# A nanobody against a thioredoxin-like protein

The binder covers one face of a helix, a neighbouring loop and the start of a strand on the thioredoxin-like protein of Oryzihumus leptocrescens. This surface mixes hydrophobic and acidic side chains. All structures here, and all gains, losses and ties in binding, are computed rather than measured.

Target sequence: MRSDDGRVTVELLVVRDCAHAEAAGIVLAHALAAEGLAPDFEVVLVDTAEQAQARRFVGSPSFVVDGRDLFESPDAVPGVACRVYGTARGLSGLPDESELRLALRAALED

Starting nanobody (VHH): DVQLVESGGGLVQPGGSLRLSCAASESIFSSIFMAWYRQGPGEQRELVAVISRSGLTVYADSVKGRFTISRDNAKNMVYLLMSNLRPEDTAVYYCNRLSPDPWGQGTQVTVSS

This is the structural model for those sequences.
Amino acid sequence: MRSDDGRVTVELLVVRDCAHAEAAGIVLAHALAAEGLAPDFEVVLVDTAEQAQARRFVGSPSFVVDGRDLFESPDAVPGVACRVYGTARGLSGLPDESELRLALRAALED
Amino acid sequence: DVQLVESGGGLVQPGGSLRLSCAASESIFSSIFMAWYRQGPGEQRELVAVISRSGLTVYADSVKGRFTISRDNAKNMVYLLMSNLRPEDTAVYYCNRLSPDPWGQGTQVTVSS
Repeated sequence: MRSDDGRVTVELLVVRDCAHAEAAGIVLAHALAAEGLAPDFEVVLVDTAEQAQARRFVGSPSFVVDGRDLFESPDAVPGVACRVYGTARGLSGLPDESELRLALRAALED
Repeated sequence: DVQLVESGGGLVQPGGSLRLSCAASESIFSSIFMAWYRQGPGEQRELVAVISRSGLTVYADSVKGRFTISRDNAKNMVYLLMSNLRPEDTAVYYCNRLSPDPWGQGTQVTVSS
């Protein structure tokens, strides 16, 4: 869901001590700026299974726009866990920036 | 008391250098990300540089190779070393975390002959 004032709400969801949290935020900030968007987002810590379920959080890091995971996976189960992304170079803890930018554009078209 | 205080701005000639400083309260500085932004006359505020707690950095393309962001975690300070300044770098410069609220007063940088 969009915010009350029509702004796009961007959130970076991570677990405590996520090894990829810093790199994820750097890539997200750069991707937002490259798309002409305000490069600010909230970092949200997901500590418990209850929090993970409430947010439909399937692993750290997750990139959420207006409450919707940019990389939806219908088979994934919410939980306090690490996340793996498929990239051109194989499996990674982060998506490629180009894929993140594409996902951002797609989310804004809806 | 939560506060952001930017300083180090001033008038400088093209090609010159300045070092901006940001003193942040511990609650703001404890954020994973700190950043410098700038806002030129009649423009929207734009990201200039980001630094993570461990020192990972990214820069806007317009400043890459000329500006360096750094931080001193012991002093809760963030810095922006600006080199080879151009007239288009003229702006009010702000520091903040990546989910900023509220903003400090900023520090004016004017690049003019």

Numbering runs sequentially along each chain, without an antibody scheme. Residues belong to the binder unless marked as the target's. Each step is compared with the baseline, the best design so far.

## CDR2 along the helix

Step 1 is Leu56Phe, at a leucine resting on target Glu22 and Ala23. The model says it weakens the interface. No reliable pose emerges, perhaps because a rigid ring fits poorly against the helix.

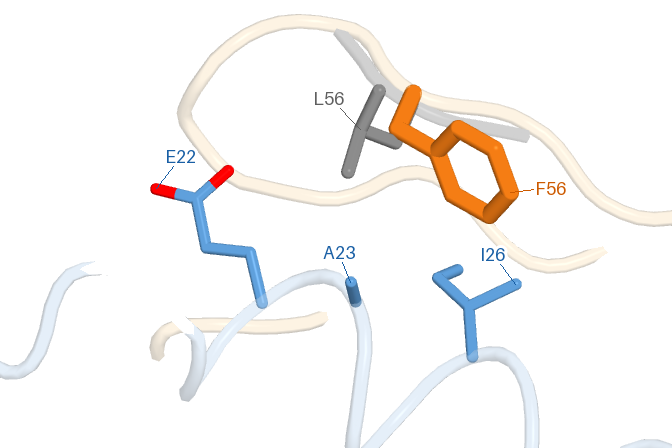
Leu56Phe overlaid on the baseline pose, with the old side chain gray, the new one orange and target Glu22, Ala23 and Ile26 blue. Each close-up shows one of several predicted models, with close polar atoms joined by dashes; some don't hold up in repeat predictions, and the text doesn't count them.

Step 2, Ser54Arg, replaces a serine that hydrogen-bonds to target Glu22 through both backbone and side chain. The variant is predicted to be a far weaker binder, with no dependable placement. Although arginine complements glutamate in charge, it probably cannot reproduce serine's close geometry.

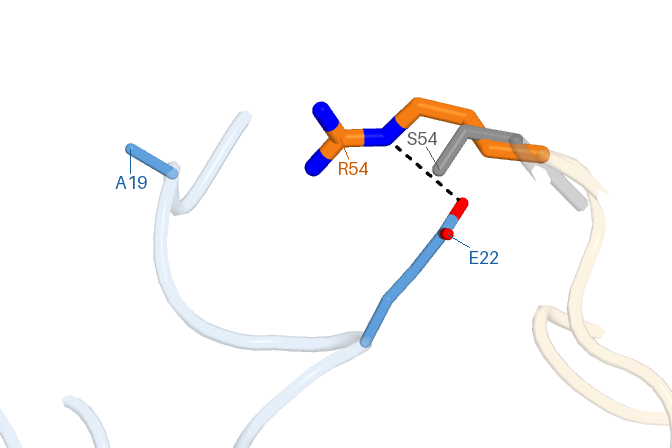
Ser54Arg with target Ala19 and Glu22.

Step 3 combines Ser54Arg with Leu56Arg, changing both that serine and the leucine on target Glu22 and Ala23. The variant is expected to lose much affinity. Its pose is uncertain, and a second positive charge does not appear to compensate for the replaced side chains.

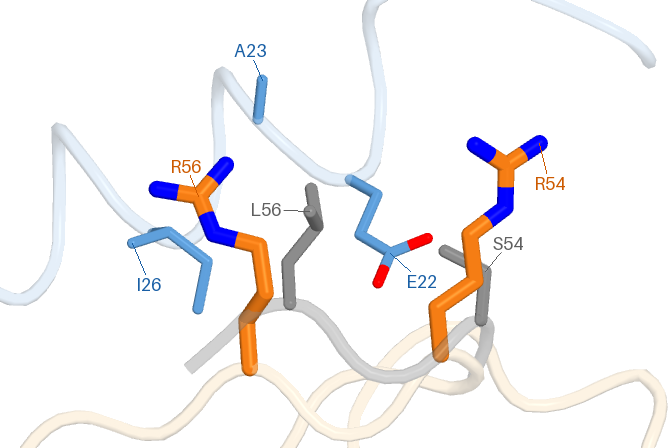
Ser54Arg and Leu56Arg with target Glu22, Ala23 and Ile26.

Step 4, Arg53Ala, shortens a residue that only grazes target Glu22. Predicted binding drops. Alanine grazes the same residue, so the contacts do not explain the loss.

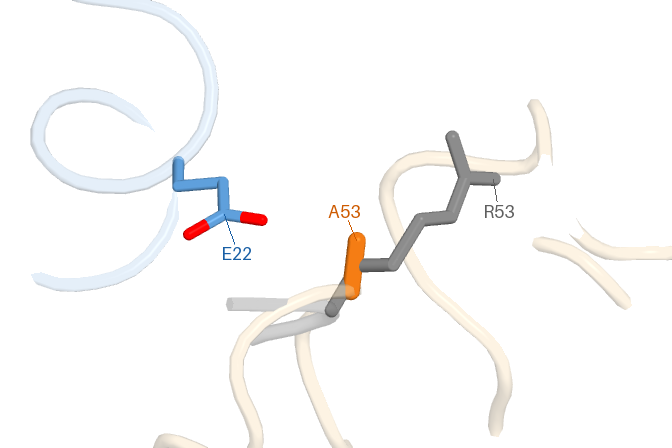
Arg53Ala with target Glu22.

Step 5, Val58Ala, trims a valine lying against target Ile26 and His30. The model says this strengthens the interface, and the variant becomes the baseline. Ala58 keeps the contact with target His30, while Ser52 now meets target Ile26 and Tyr59 makes a backbone hydrogen bond to target His30. The smaller side chain may let CDR2 settle closer to the helix.

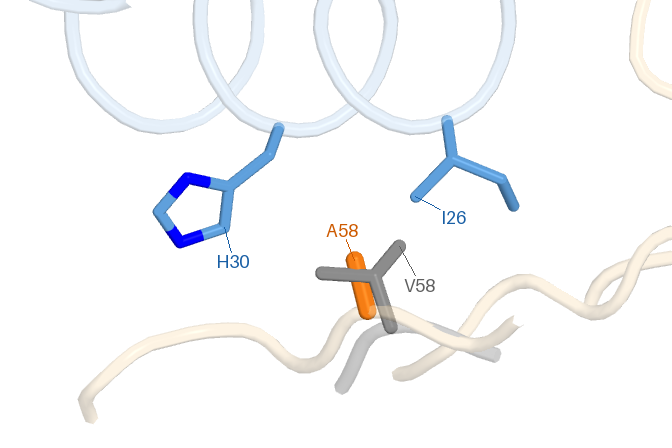
Val58Ala with target Ile26 and His30.

## CDR3 at the target loop

Step 6 is Leu98Met. The leucine leans on target Phe41, and their backbones share a hydrogen bond. The variant is a stronger binder in the prediction and is carried forward. Met98 retains both interactions and adds target Ala29 and Pro39, probably because its flexible, unbranched chain reaches between helix and loop.

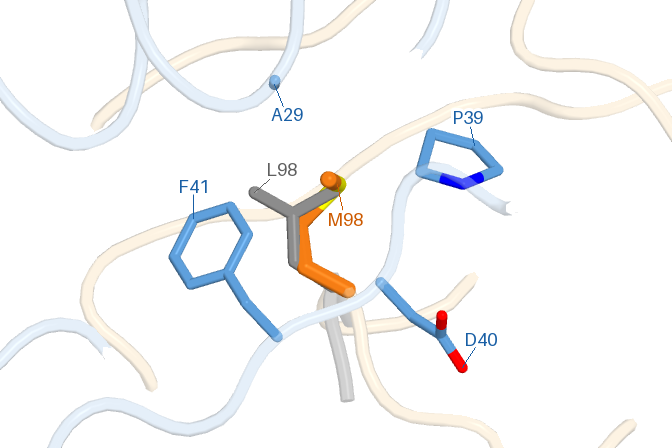
Leu98Met with target Ala29, Pro39, Asp40 and Phe41.

## Around target Glu22

Step 7, Ser54Phe, returns to the serine hydrogen-bonded to target Glu22. The variant is expected to lose a great deal of affinity. It finds no convincing pose, plausibly because phenylalanine is bulky and has no hydroxyl to offer the carboxylate.

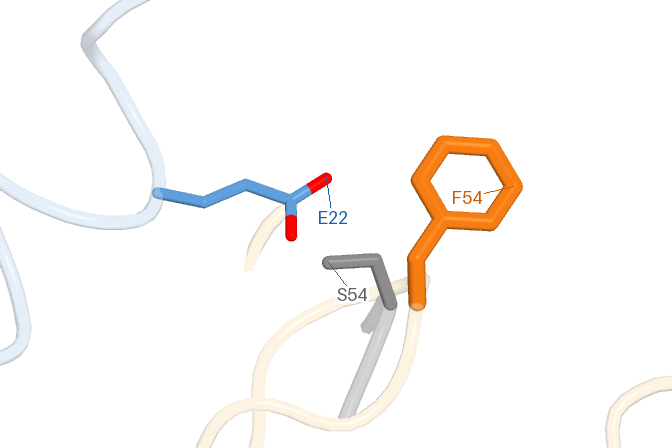
Ser54Phe with target Glu22.

Step 8, Arg53Leu, changes the arginine that brushes target Glu22. Computed binding stays level, and the baseline is unchanged. Leucine makes the same marginal contact. Taken with the alanine result, this suggests that size may matter more here than positive charge.

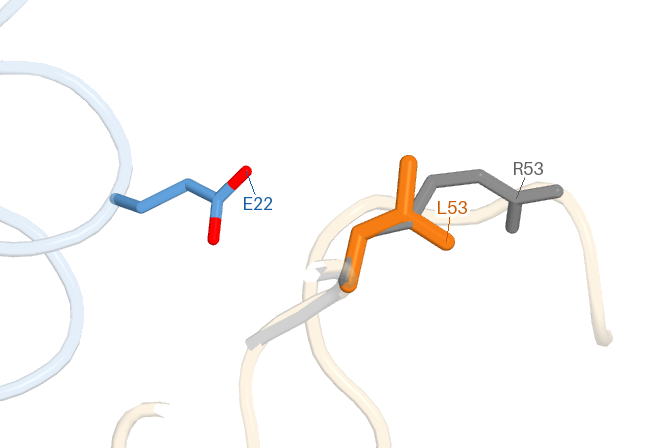
Arg53Leu with target Glu22.

Step 9 pairs Phe33Ile with Ser99Asn. Phe33, in CDR1, spans target Glu22, Gly25, Ile26, Phe41 and Val43, while Ser99, in CDR3, skims target Asp40. The model says the pair greatly weakens the interface. Ile33 retains only target Gly25 and Ile26, and Asn99 has no lasting contact. Ile32 picks up target Ala21, but Met98 loses its backbone bond to target Phe41. Loss of the bridging ring is a likely cause, though this step cannot separate the edits.

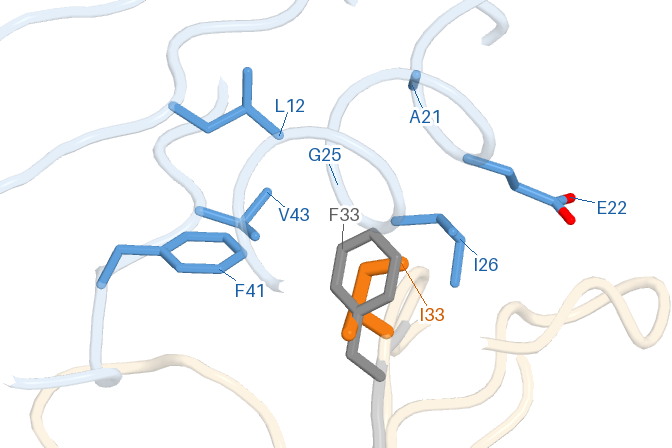
Phe33Ile with target residues including Glu22, Gly25, Ile26, Phe41 and Val43.

Step 10, Ser52Asp, alters a CDR2 serine that hydrogen-bonds to target Glu22 and sits against it and target Ile26. The variant is modelled as a far weaker binder. No trustworthy pose results; replacing a hydrogen-bond donor with a carboxylate probably repels the glutamate.

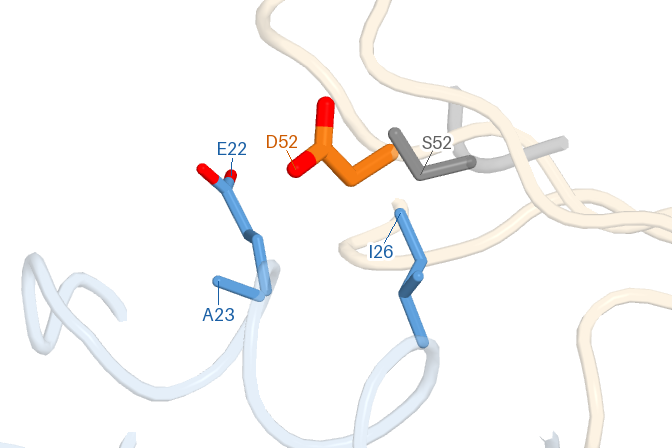
Ser52Asp with target Glu22, Ala23 and Ile26.

## The rim and the centre

Step 11 combines Tyr59Leu with Asp101Ser. Tyr59, in CDR2, touches target His30 only lightly, and Asp101, in CDR3, has no stable target partner. Predicted binding rises, and both edits join the baseline. The new residues are just as peripheral, so their contacts do not explain the gain. Removing a negative charge might help against an acidic surface, but neither edit can be credited alone.

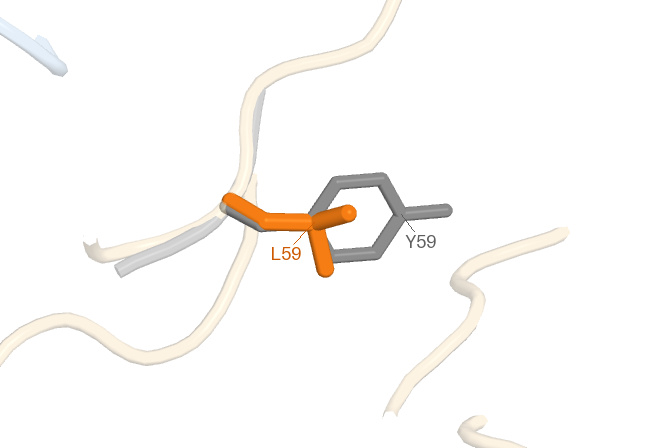
Tyr59Leu, with no target residue near enough to draw.

Step 12 is Phe33Val, at the ring linking the target's helix to its Phe41 and Val43. The variant is expected to lose affinity heavily. Val33 reaches only target Gly25. Met98 loses target Pro39 and its backbone bond to target Phe41, and framework Asp61 loses the hydrogen bond it makes to target His30 in the baseline. New contacts of Ile32 with target Ala21 and Pro100 with target Glu42 do not compensate. The ring seems to seat the surrounding interface.

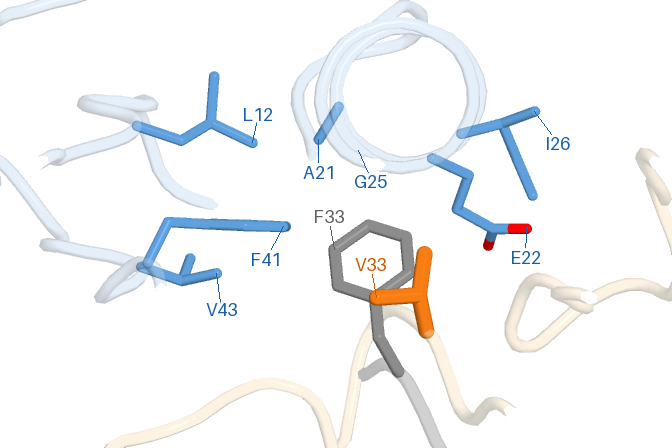
Phe33Val with target residues including Gly25, Ile26, Phe41 and Val43.

Step 13 joins Arg53Asp to Pro100Glu. The arginine grazes target Glu22, and the CDR3 proline grazes target Asp40 and Glu42. Modelled binding drops. Asp53 puts a like charge near target Glu22, while Glu100 just reaches target Glu42. Repulsion is plausible at either site.

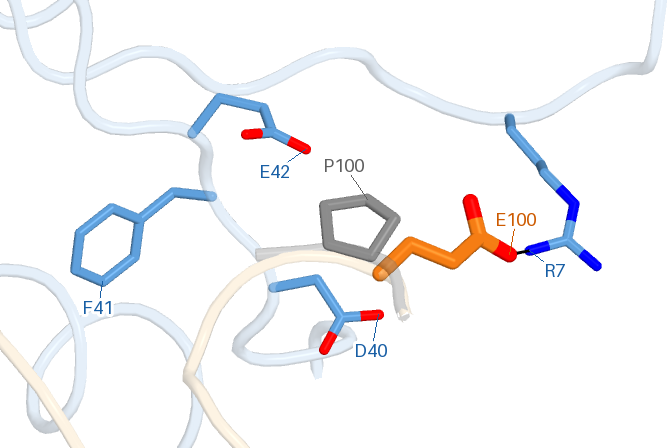
Pro100Glu with target Arg7, Asp40, Phe41 and Glu42.

Step 14 makes Phe33His and Ser54Asn, changing the central ring and a serine bonded to target Glu22. The model says they weaken the interface severely, leaving no reliable pose. Histidine may be too polar for the hydrophobic patch, or asparagine too large for the serine's place, or both.

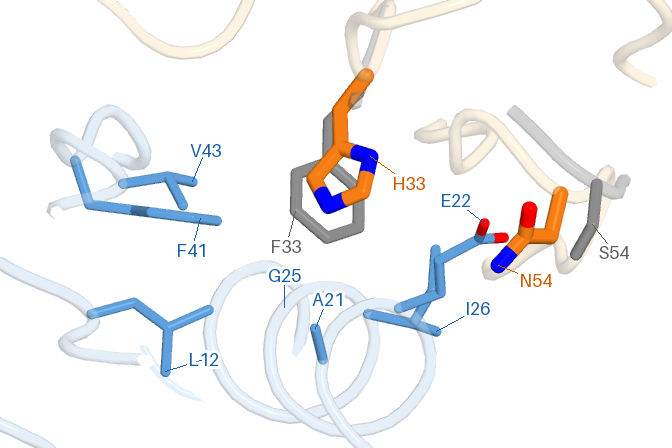
Phe33His and Ser54Asn overlaid on the baseline pose, with target residues including Glu22, Ile26 and Phe41.

Step 15 pairs Ile32Phe with Ser99Gln. Ile32, in CDR1, skims target Glu22 and Val43; Ser99 by now shares a backbone hydrogen bond with target Phe41 and rests on target Glu42. The variant is predicted to be about as effective a binder and is not adopted.

The pose shifts, placing Phe32 on target Val14 and Ala21, and Gln99 on target Val43. Arg53 gains a salt bridge and a backbone hydrogen bond with target Glu22. In the framework, Leu47 trades target Ala29 and Ala33 for target Asp40, and Tyr37 leaves target Pro39. Gains and losses appear to cancel.

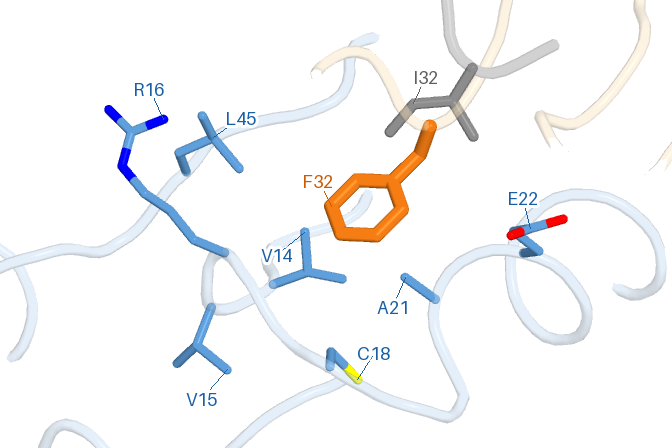
Ile32Phe with target residues including Val14, Ala21 and Glu22.

## CDR2 and CDR3 across helix and loop

Step 16 combines Ser52Asp, at a serine contacting target Glu22 and Ile26, with Leu59Val, at a leucine brushing target His30. The variant is expected to lose much affinity. Its placement is unresolved, as with Ser52Asp alone, so the aspartate is probably enough to explain this.

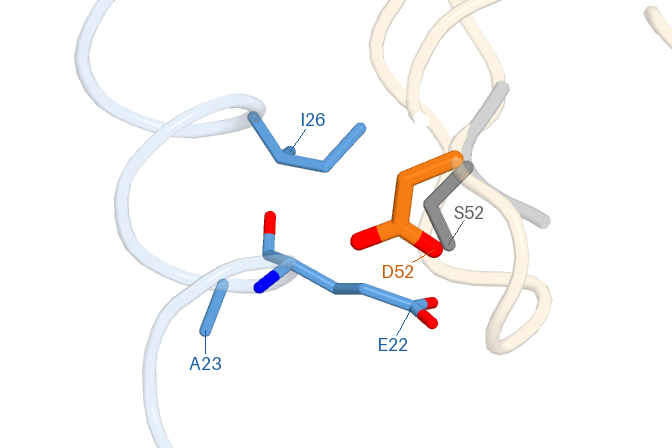
Ser52Asp overlaid on the baseline pose, with target Glu22, Ala23 and Ile26.

Step 17, Gly55Lys, adds a side chain where CDR2 scarcely meets target Glu22. Computed binding stays level, and the baseline keeps glycine. Lysine's contact is equally faint, suggesting that it points into solvent.

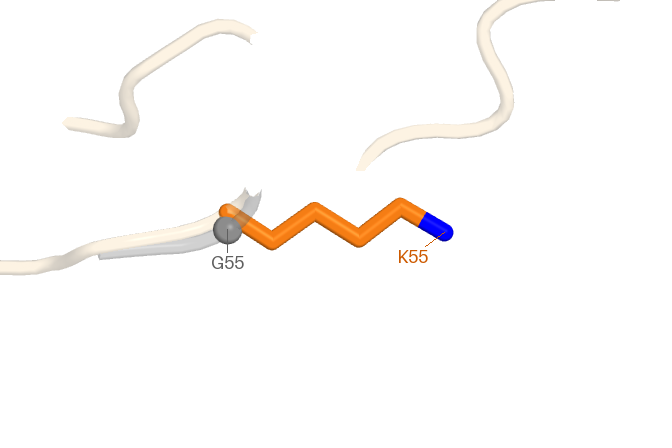
Gly55Lys, with no target residue near enough to draw.

Step 18, Met98Phe, replaces the methionine that touches target Ala29, Pro39 and Phe41 and bonds to the last one's backbone. The model says this weakens the interface. Phe98 keeps target Ala29 and Phe41 but loses target Pro39 and the backbone bond, while Leu47 leaves target Ala33. A rigid ring may hold the backbones apart where leucine and methionine let them pair.

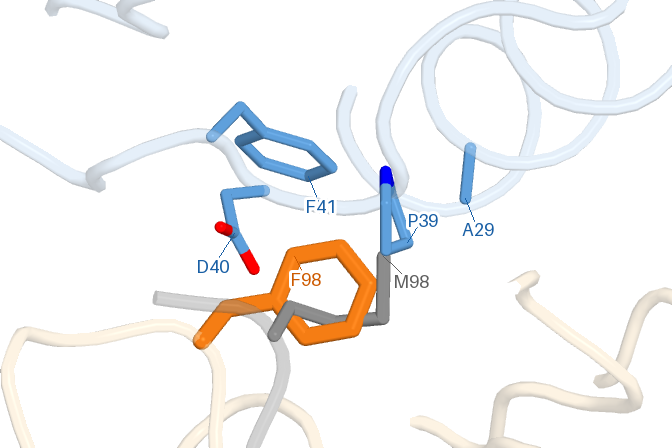
Met98Phe with target Ala29, Pro39, Asp40 and Phe41.

## The whole interface

The best design carries Val58Ala, Tyr59Leu, Leu98Met and Asp101Ser. It is predicted to bind far better than the start, with a confidently modelled interface.

Final sequence: DVQLVESGGGLVQPGGSLRLSCAASESIFSSIFMAWYRQGPGEQRELVAVISRSGLTALADSVKGRFTISRDNAKNMVYLLMSNLRPEDTAVYYCNRMSPSPWGQGTQVTVSS

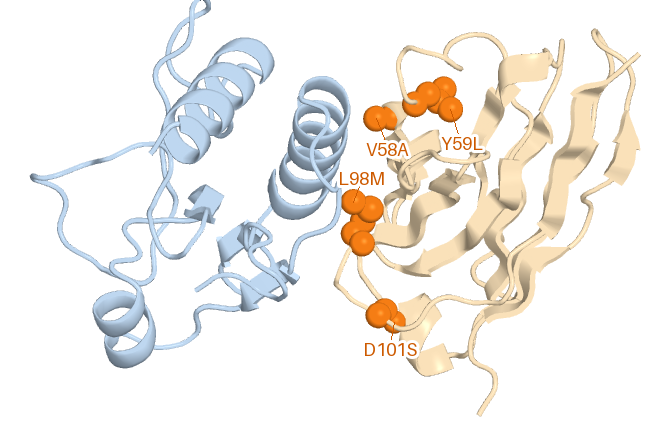
The final complex, with the target pale blue, the binder pale orange and side chains that differ from the start as orange spheres.

The predictions favor phenylalanine at binder position 33 to bridge the target's helix, loop and strand, and small hydroxyl donors, Ser52 and Ser54, to hold target Glu22. At 98 they favor flexible methionine, which reaches target Ala29 and Pro39 while the backbones of Met98 and Ser99 pair with target Phe41.

Along the helix they prefer leucine at 56 and the small alanine at 58, with Tyr37, Leu47, Val50 and Asp61 supplying further, untested contacts across the site. Tyr59Leu and Asp101Ser are favored as a pair, for unclear reasons.

The predictions argue against shrinking 33, enlarging 54, placing phenylalanine at 56 or 98, and bringing acids close to target Glu22. None of the added positive charges improves predicted binding, so this acidic site appears to reward close fit and well-placed hydrogen bonds more than opposite charge alone.